# Editing a minibinder against Pantoea flagellar protein FliT

Target sequence: MANSRLTSEYEQIFLLNLSLLEMARQGSWQDFSRLAENYVVQLNQLMQHQPTLEACEREELKQILQTLLDNENEMMQALSQRLTTLKQEMVALGRGKQCTQAYASLLPTRMH

Starting binder: MEKFVIKEAKKLAKAAKGDGDDEFVEKISVVLELAETIEPMTEILLKLKNKFFGSDGEKKNKK

Structure prediction before any mutation:
Amino acid sequence: MANSRLTSEYEQIFLLNLSLLEMARQGSWQDFSRLAENYVVQLNQLMQHQPTLEACEREELKQILQTLLDNENEMMQALSQRLTTLKQEMVALGRGKQCTQAYASLLPTRMH
Amino acid sequence: MEKFVIKEAKKLAKAAKGDGDDEFVEKISVVLELAETIEPMTEILLKLKNKFFGSDGEKKNKK
């Protein structure tokens, strides 16, 4: 039925992609970084090893690649959300610092 | 997407550094490193997509 070698390579890459997505969703970024190295190696090997595909295999590959790209976009969205959270925490902390410094600045060190 | 996140992370890290908030600088630097890790994943996938669905000399040919 299917080319089992091609299917196996893409299934392995897809499983890595799903694991990376799960790690991004959980905020397990250290594990994400470690797995990402393996994923990039696998992607590069796949790029180098490209057999001729039948029409049904090409359509299947197209859908797999699109799913991988969609999942990577979600990984990046999770990271962007993490960045937004850090920005909000910085603003909240900065507001506390400004409030304390503003009171100190309003005390009479200014003589006119 | 990835370049936007990288750009925003660099901007936020610079602001945190100016405030002397080393804890935030470290946390944002991790986000920046992660975004730079994801970027090659997308680049390789797009190359693969173009290789299979872009024709030699006929990018629009679907037949």
């Amino acid at each position: 039925m299917a080319n089992s070698r091609l299917t196996s390579e893409y299934e392995q890459i897809f499983l890595l992609n799903l694991s990376l997505l799960e790690m991004a969703r959980q905020g397990s970024w250290q594990d994400f970084s470690r797995l990402a190295e393996n994923y990039v190696v696998q992607l590069n090997q796949l790029m180098q090893h490209q057999p001729t595909l039948e029409a049904c295999e090409r359509e299947e590959l197209k859908q797999i690649l699109q799913t991988l790209l969609d999942n990577e976009n979600e990984m990046m969205q999770a990271l962007s959300q993490r960045l937004t959270t850090l920005k909000q925490e910085m603003v909240a902390l900065g507001r506390g610092k400004q409030c304390t410094q503003a009171y100190a600045s309003l005390l009479p060190t200014r003589m006119h | 997407m990835e370049k936007f996140v990288i750009k925003e992370a660099k901007k936020l890290a610079k602001a945190a550094k100016g405030d002397g908030d080393d804890e935030f600088v470290e946390k944002i630097s991790v986000v920046l490193e992660l975004a730079e890790t994801i970027e090659p994943m997308t680049e390789i996938l797009l190359k693969l997509k173009n290789k299979f669905f872009g024709s030699d000399g006929e990018k629009k040919n679907k037949k």

All structures and binding effects described here come from computation, and none has been measured.

## Along the binder's second helix

What does P40K do in the middle of helix 2? Predicted affinity increases, and this design becomes the current lead. Binder Pro40 has no steady contact, whereas Lys40 rests against target Val40. Replacing proline also restores a backbone hydrogen-bond donor, which may steady the helix. The gain comes even though binder Met41 loses touch with target Phe32 and Ala36.

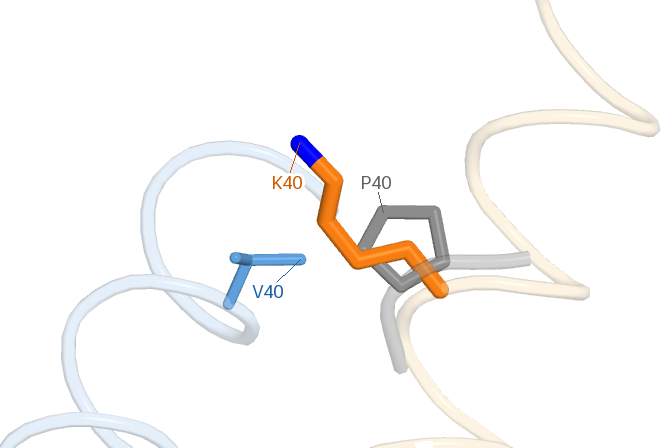
P40K beside target Val40, with the old side chain in gray, the new one in orange and the target in blue. Throughout, dashed lines are the polar contacts of just the one model drawn; the text goes by what most predictions agree on, which may be fewer bonds.

How does F24W + M41Y + F52L + F53H, all on helix 2, fare? It ranks lower than the current lead. Binder Trp24 keeps the same partners, and Tyr41 reaches further than methionine, hydrogen-bonding to the backbone of target Ala36. However, binder Leu52 gives up target Gln50 and Leu53, and His53 loses target Arg58. Shrinking these two aromatics may cost more than the tyrosine adds.

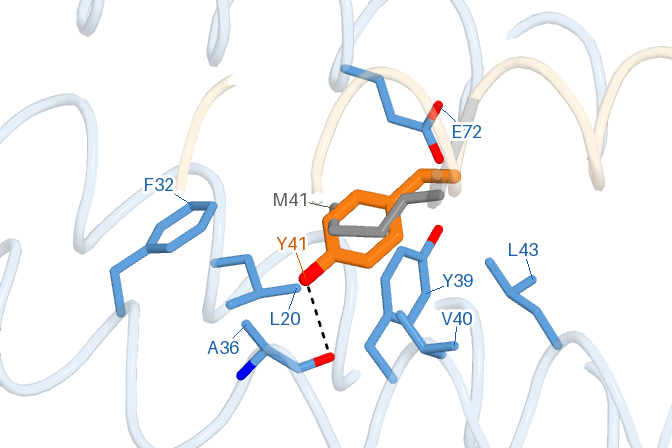
M41Y among target Leu20, Ala36, Tyr39, Val40, Leu43 and Glu72.

What happens with A9V + A35V + I38Y + K60Y? Predicted affinity decreases sharply. Binder Ile38 sits against target Phe32, Met75 and Met76, and Tyr38 loses the first two, suggesting a poor fit for a large polar ring. The valines keep their partners, though neighbouring helix 1 contacts fall away. Binder Tyr60, in the tail, finds no steady partner.

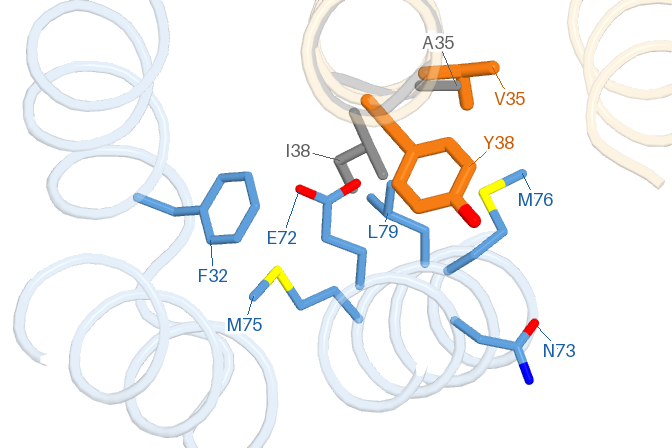
I38Y and A35V near target Phe32, Glu72, Met75 and Met76.

And A9N + L34R + M41L + L45F? The modelled interaction gets much weaker, and the binder adopts a different pose. Binder Leu34 leaves its greasy site at target Trp29, Phe32 and Leu79, and the arginine replacing it lands near the like-charged target Arg82. Binder Leu41 and Phe45 now lie against target Phe32. With everything shifted, no single edit can be blamed.

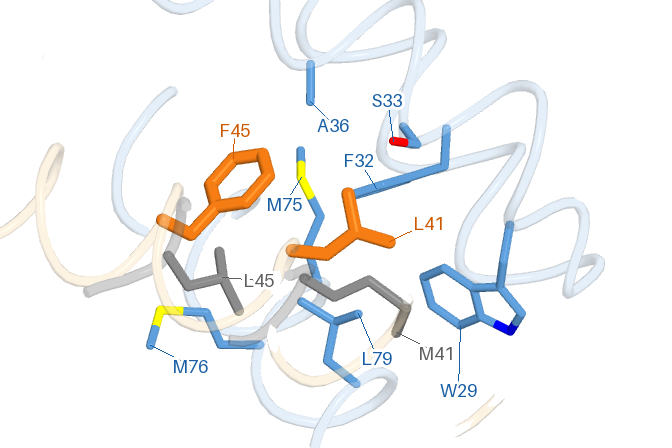
L45F and M41L near target Phe32, Ala36 and Leu79, with the old binder laid onto the new pose.

## Around the target's Trp29, Phe32 and Met76

Does E8I + D19E + L34N + F53W change the picture? Predicted affinity stays about the same, so the edits are not kept. Binder Asn34 retains most of leucine's neighbours and hydrogen-bonds to target Ser33 and the Trp29 backbone, which may offset its polarity. On helix 1, Ile8 meets target Leu83 and Glu19 meets target Tyr103. Binder Trp53 trades target Arg58 for Leu61 and Leu65.

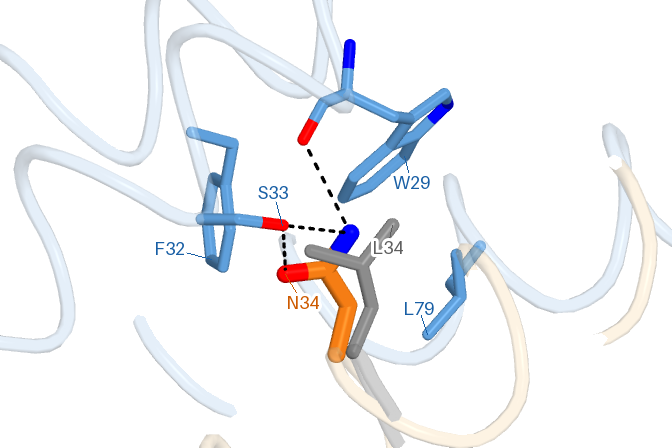
L34N with target Trp29, Phe32, Ser33 and Leu79.

Where does F4R + V31M + I38F + M41D land? Far below the current lead. Binder Met31 and Phe38 both reach more of the target than before, and Arg4 stays clear of it. But Asp41 puts a negative charge beside target Glu72, where methionine offered neutral packing. Repulsion is a plausible cause, as is crowding by the larger side chains.

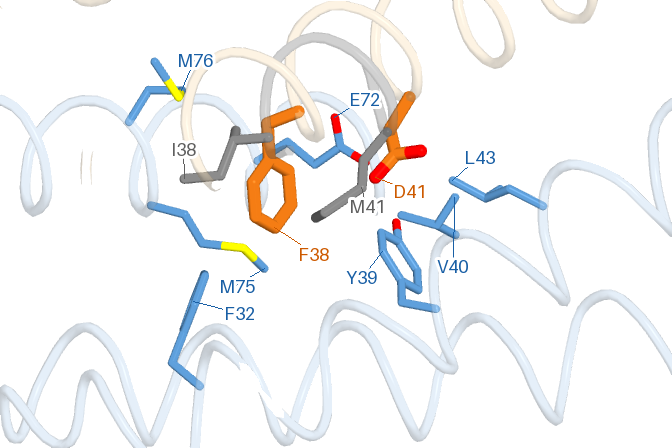
I38F and M41D near target Phe32, Tyr39, Leu43 and Glu72.

What about F24N + K27V + A35Y + E39M on helix 2? This step brings a large decrease in predicted affinity. Binder Phe24 covers target Leu86, Glu89, Met90 and Leu93, while the small, polar Asn24 holds only Met90. Binder Tyr35 gains hydrogen bonds to target Ser80, but helix 1 loses contacts there and may be displaced. The other two edits change little in their contacts.

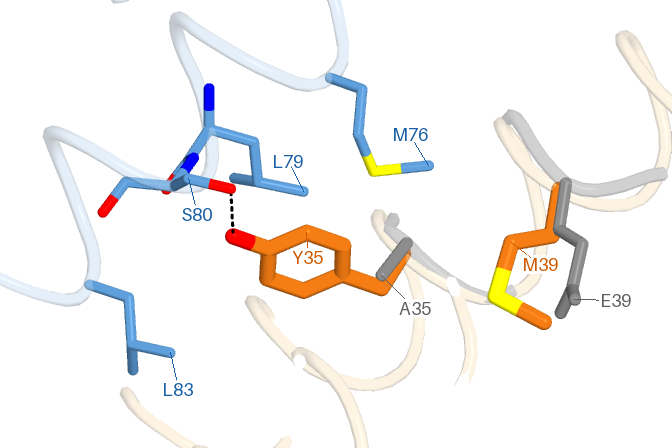
A35Y and E39M near target Met76, Leu79, Ser80 and Leu83.

## The two ends of the interface

Does G18D, late in helix 1, matter? The design ranks level with the current lead and is set aside. Neither glycine nor aspartate makes a steady contact, which likely explains why the added charge is tolerated.

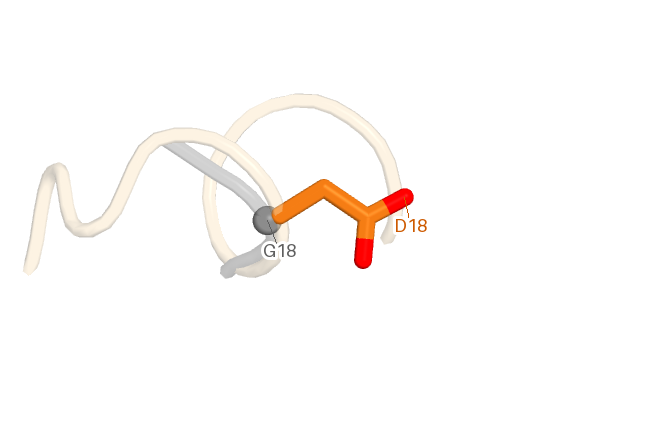
G18D, with no target residue close enough to be drawn.

How about L48I, toward the far end of helix 2? The modelled interaction is essentially unchanged, and Leu48 stays. Isoleucine keeps target Leu46 and Met47 and adds Leu43 and Leu65. This hydrophobic site seems to accept either isomer, and touching more residues brings no clear benefit.

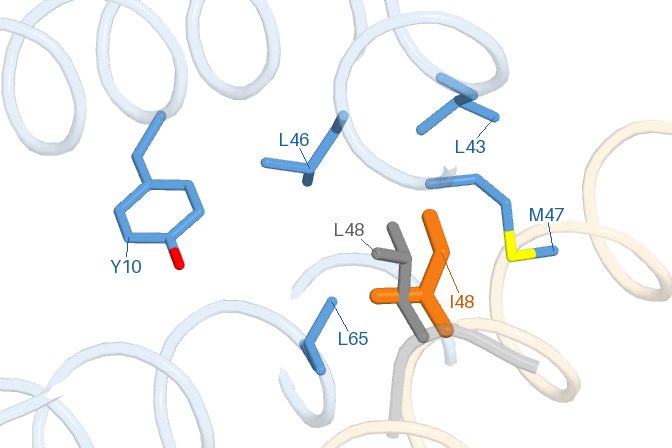
L48I among target Tyr10, Leu43, Leu46, Met47 and Leu65.

What follows from E8P + K27M + A35I + L48F? Predicted affinity decreases steeply. Binder Phe48 extends to target Tyr10 and Gln50, while binder Lys51 loses Gln50. Binder Ile35 swaps target Met76 for Leu79, and Met27 stays on target Leu86. Pro8 hardly meets the target, but a proline inside helix 1 could distort the binder itself.

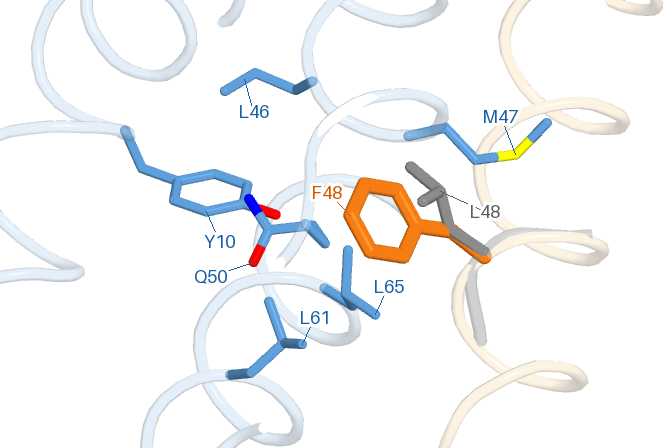
L48F among target Tyr10, Leu46, Met47, Gln50 and Leu65.

How does D21S + F24L + I28T + L34A compare? The modelled interaction gets weaker. Binder Leu24 keeps only target Met90, and Ala34 loses target Phe32 and Ser33. Thr28 and the loop residue Ser21 shed what were only glancing contacts. Lost hydrophobic coverage probably outweighs the new salt bridges to target Lys87 and Glu89.

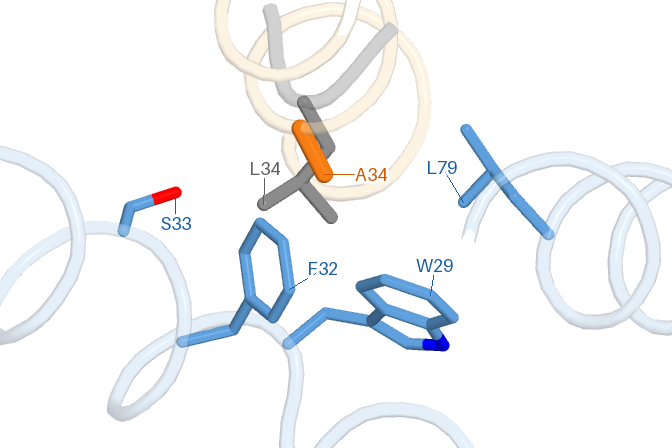
L34A with target Trp29, Phe32, Ser33 and Leu79.

What does A9M + L12E + L34M + L48E give? A much lower rank. Two binder leucines in hydrophobic sites become charged. Glu12, on helix 1, forms a salt bridge with target Lys87 but loses Leu86 and Met90, while Glu48 loses target Leu46. Partly burying these charges is probably costly. Binder Met9 adds target Leu79, and Met34 lets go of target Phe32.

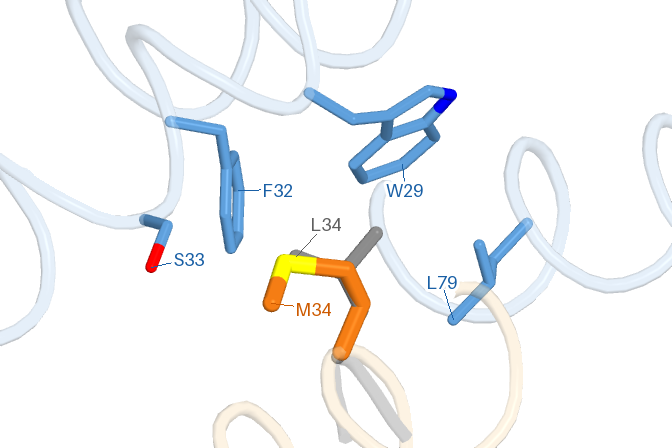
L34M with target Trp29, Phe32, Ser33 and Leu79.

And L12A + I38F + K51N + F52W? Here predicted affinity decreases. Binder Ala12 only brushes the surface that leucine covers, from target Leu83 to Met90, a likely source of the loss. Phe38 adds target Leu79, and Asn51 hydrogen-bonds to target Gln50. Binder Trp52 reaches target Tyr10 and Pro51, but the backbone hydrogen bond to target Arg58 disappears.

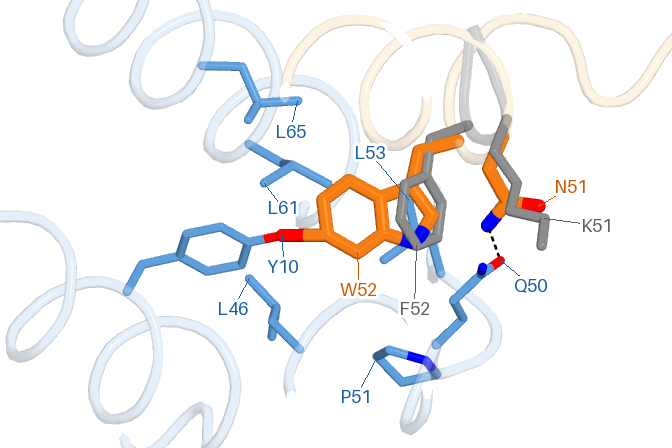
F52W and K51N near target Tyr10, Gln50, Pro51, Leu53 and Leu61.

## The hydrophobic stripe and its edges

What is the effect of A16S + I28V + I38L + E39L? The modelled interaction gets far weaker. Binder Ser16 draws back from target Met90, and Val28 and Leu39 lose marginal contacts. Leu38 keeps isoleucine's partners and adds target Leu79, while binder Ala35 loses target Met76. These modest shifts do not explain so large a drop.

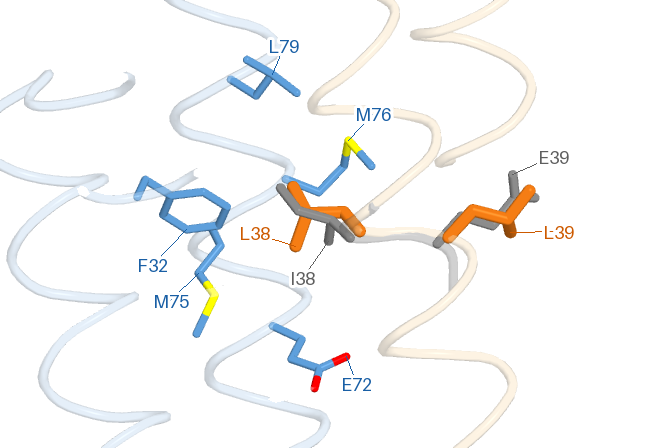
I38L and E39L near target Phe32, Met75, Met76 and Leu79.

What does D21W do in the loop between the helices? It ranks lower. Tryptophan lies against target Leu93, whereas aspartate grazes target Lys97. The acid may contribute through charge attraction or by shaping the loop, and a bulky ring apparently cannot replace it.

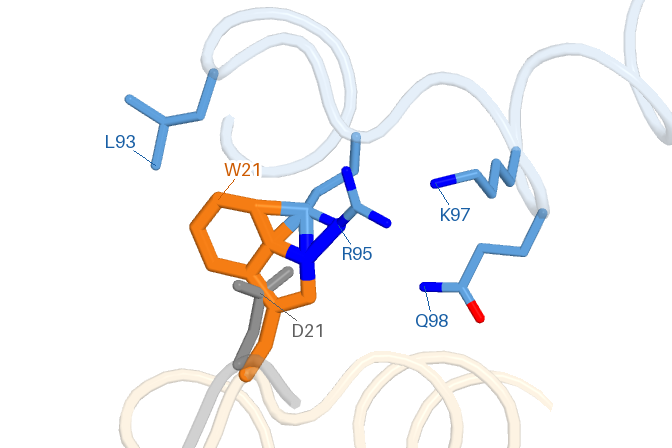
D21W near target Leu93, Arg95, Lys97 and Gln98.

How does E8Q + L45F + K47M + F53L turn out? Predicted affinity decreases. Binder Phe45 keeps all of leucine's partners and adds target Tyr39 and Leu65. Binder Gln8 remains peripheral, Met47 stays on target Met47, and Leu53 gains target Leu61 and a backbone hydrogen bond to target Arg58. The contacts offer no clear explanation, although the ring at 45 may be too bulky.

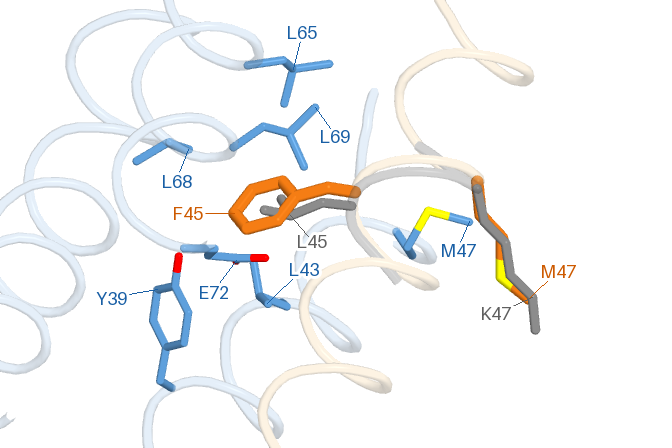
L45F and K47M near target Tyr39, Leu43, Met47, Leu65 and Leu69.

What comes of A15E + A35M + I38V + L45V? The modelled interaction gets stronger, and all four edits pass into the current lead. Binder Met35 spans target Met76, Leu79 and Leu83, where alanine meets only Met76. Val38 keeps its partners and adds target Glu72, Val45 trades Glu72 for Leu65, and Glu15 stays peripheral. Binder Met41 regains target Phe32 and Ala36. The smaller valines may let helix 2 settle closer, but no edit can be credited alone.

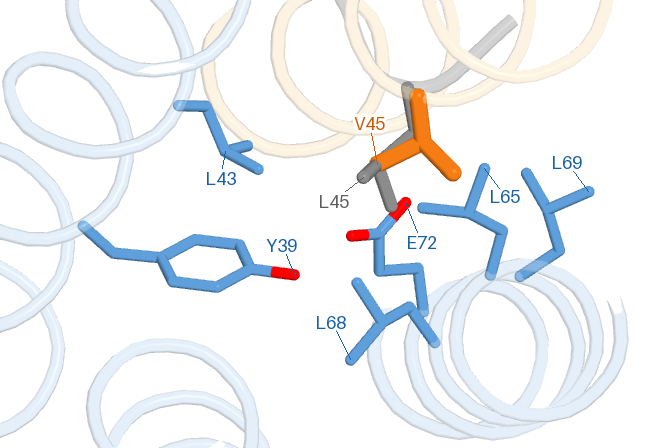
L45V among target Tyr39, Leu43, Leu65, Leu68, Leu69 and Glu72.

What about L12I on helix 1? Predicted affinity decreases greatly. Isoleucine keeps target Leu83 and Lys87 but misses Met90, and binder Val5 and Val31 also lose contacts. Since this edit comes alone, the site appears sensitive to shape: branching next to the backbone may shorten the reach and disturb the helix packing.

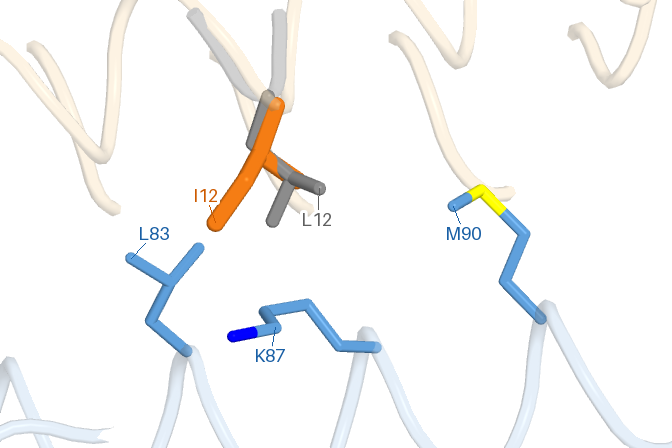
L12I with target Leu83, Lys87 and Met90.

How does A9F + K27P + L48R + K60P fare? It ranks far lower. Binder Arg48 hydrogen-bonds to target Tyr10 and nearby backbone but gives up target Leu46. Phe9 adds target Lys87, while other helix 1 contacts vanish, perhaps through crowding. Pro27 still touches target Leu86 yet may disrupt helix 2, and Pro60 has no steady partner.

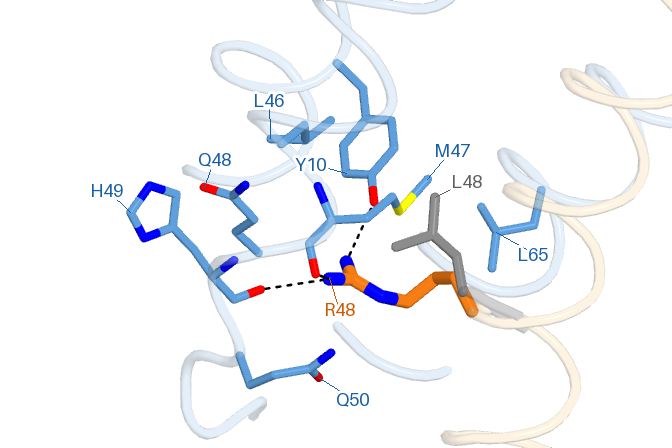
L48R near target Tyr10, Leu46, Met47, His49 and Leu65.

## What FliT wants from a binder

The best design carries P40K + A15E + A35M + I38V + L45V. It ranks far higher than the start, with a confidently predicted interface.

Its sequence: MEKFVIKEAKKLAKEAKGDGDDEFVEKISVVLELMETVEKMTEIVLKLKNKFFGSDGEKKNKK

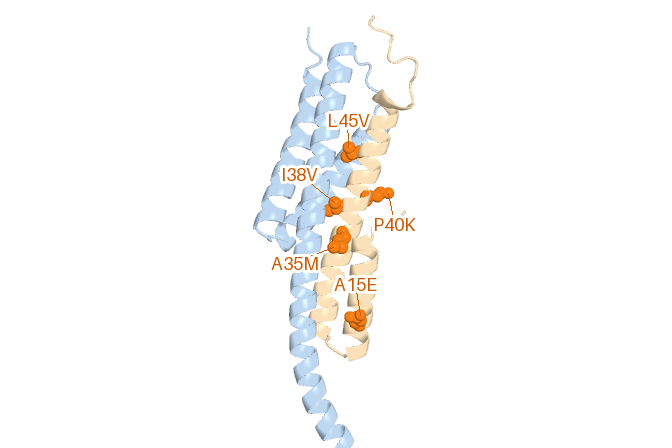
The whole final complex, with the target in pale blue, the binder in pale orange and the changed side chains as orange spheres.

The predictions favor a long hydrophobic stripe on helix 2, with side chains sized to their sites. On the binder, that means Phe24 over target Leu86 to Leu93, Leu34 at target Trp29 and Phe32, and flexible methionines at 35 and 41. Compact valines suit 38 and 45, leucine or isoleucine suits 48, and Phe52 and Phe53 cover the far end. Most of these preferences come from grouped edits and remain tentative.

The single edits give firmer guidance: leucine over isoleucine at binder position 12, aspartate over tryptophan at 21, and lysine over proline at 40. In the final model, Asp21 pairs with target Lys97, while binder Thr42 and Lys49 hydrogen-bond to target Glu72 and Gln66.

The predictions disfavor designs with anything larger than alanine at binder position 9, rings at 38 or 45, charges at 12, 34, 41 or 48, or prolines within the helices. Extra contacts alone are a poor guide to predicted affinity on this target, where fit seems to count for more than bulk.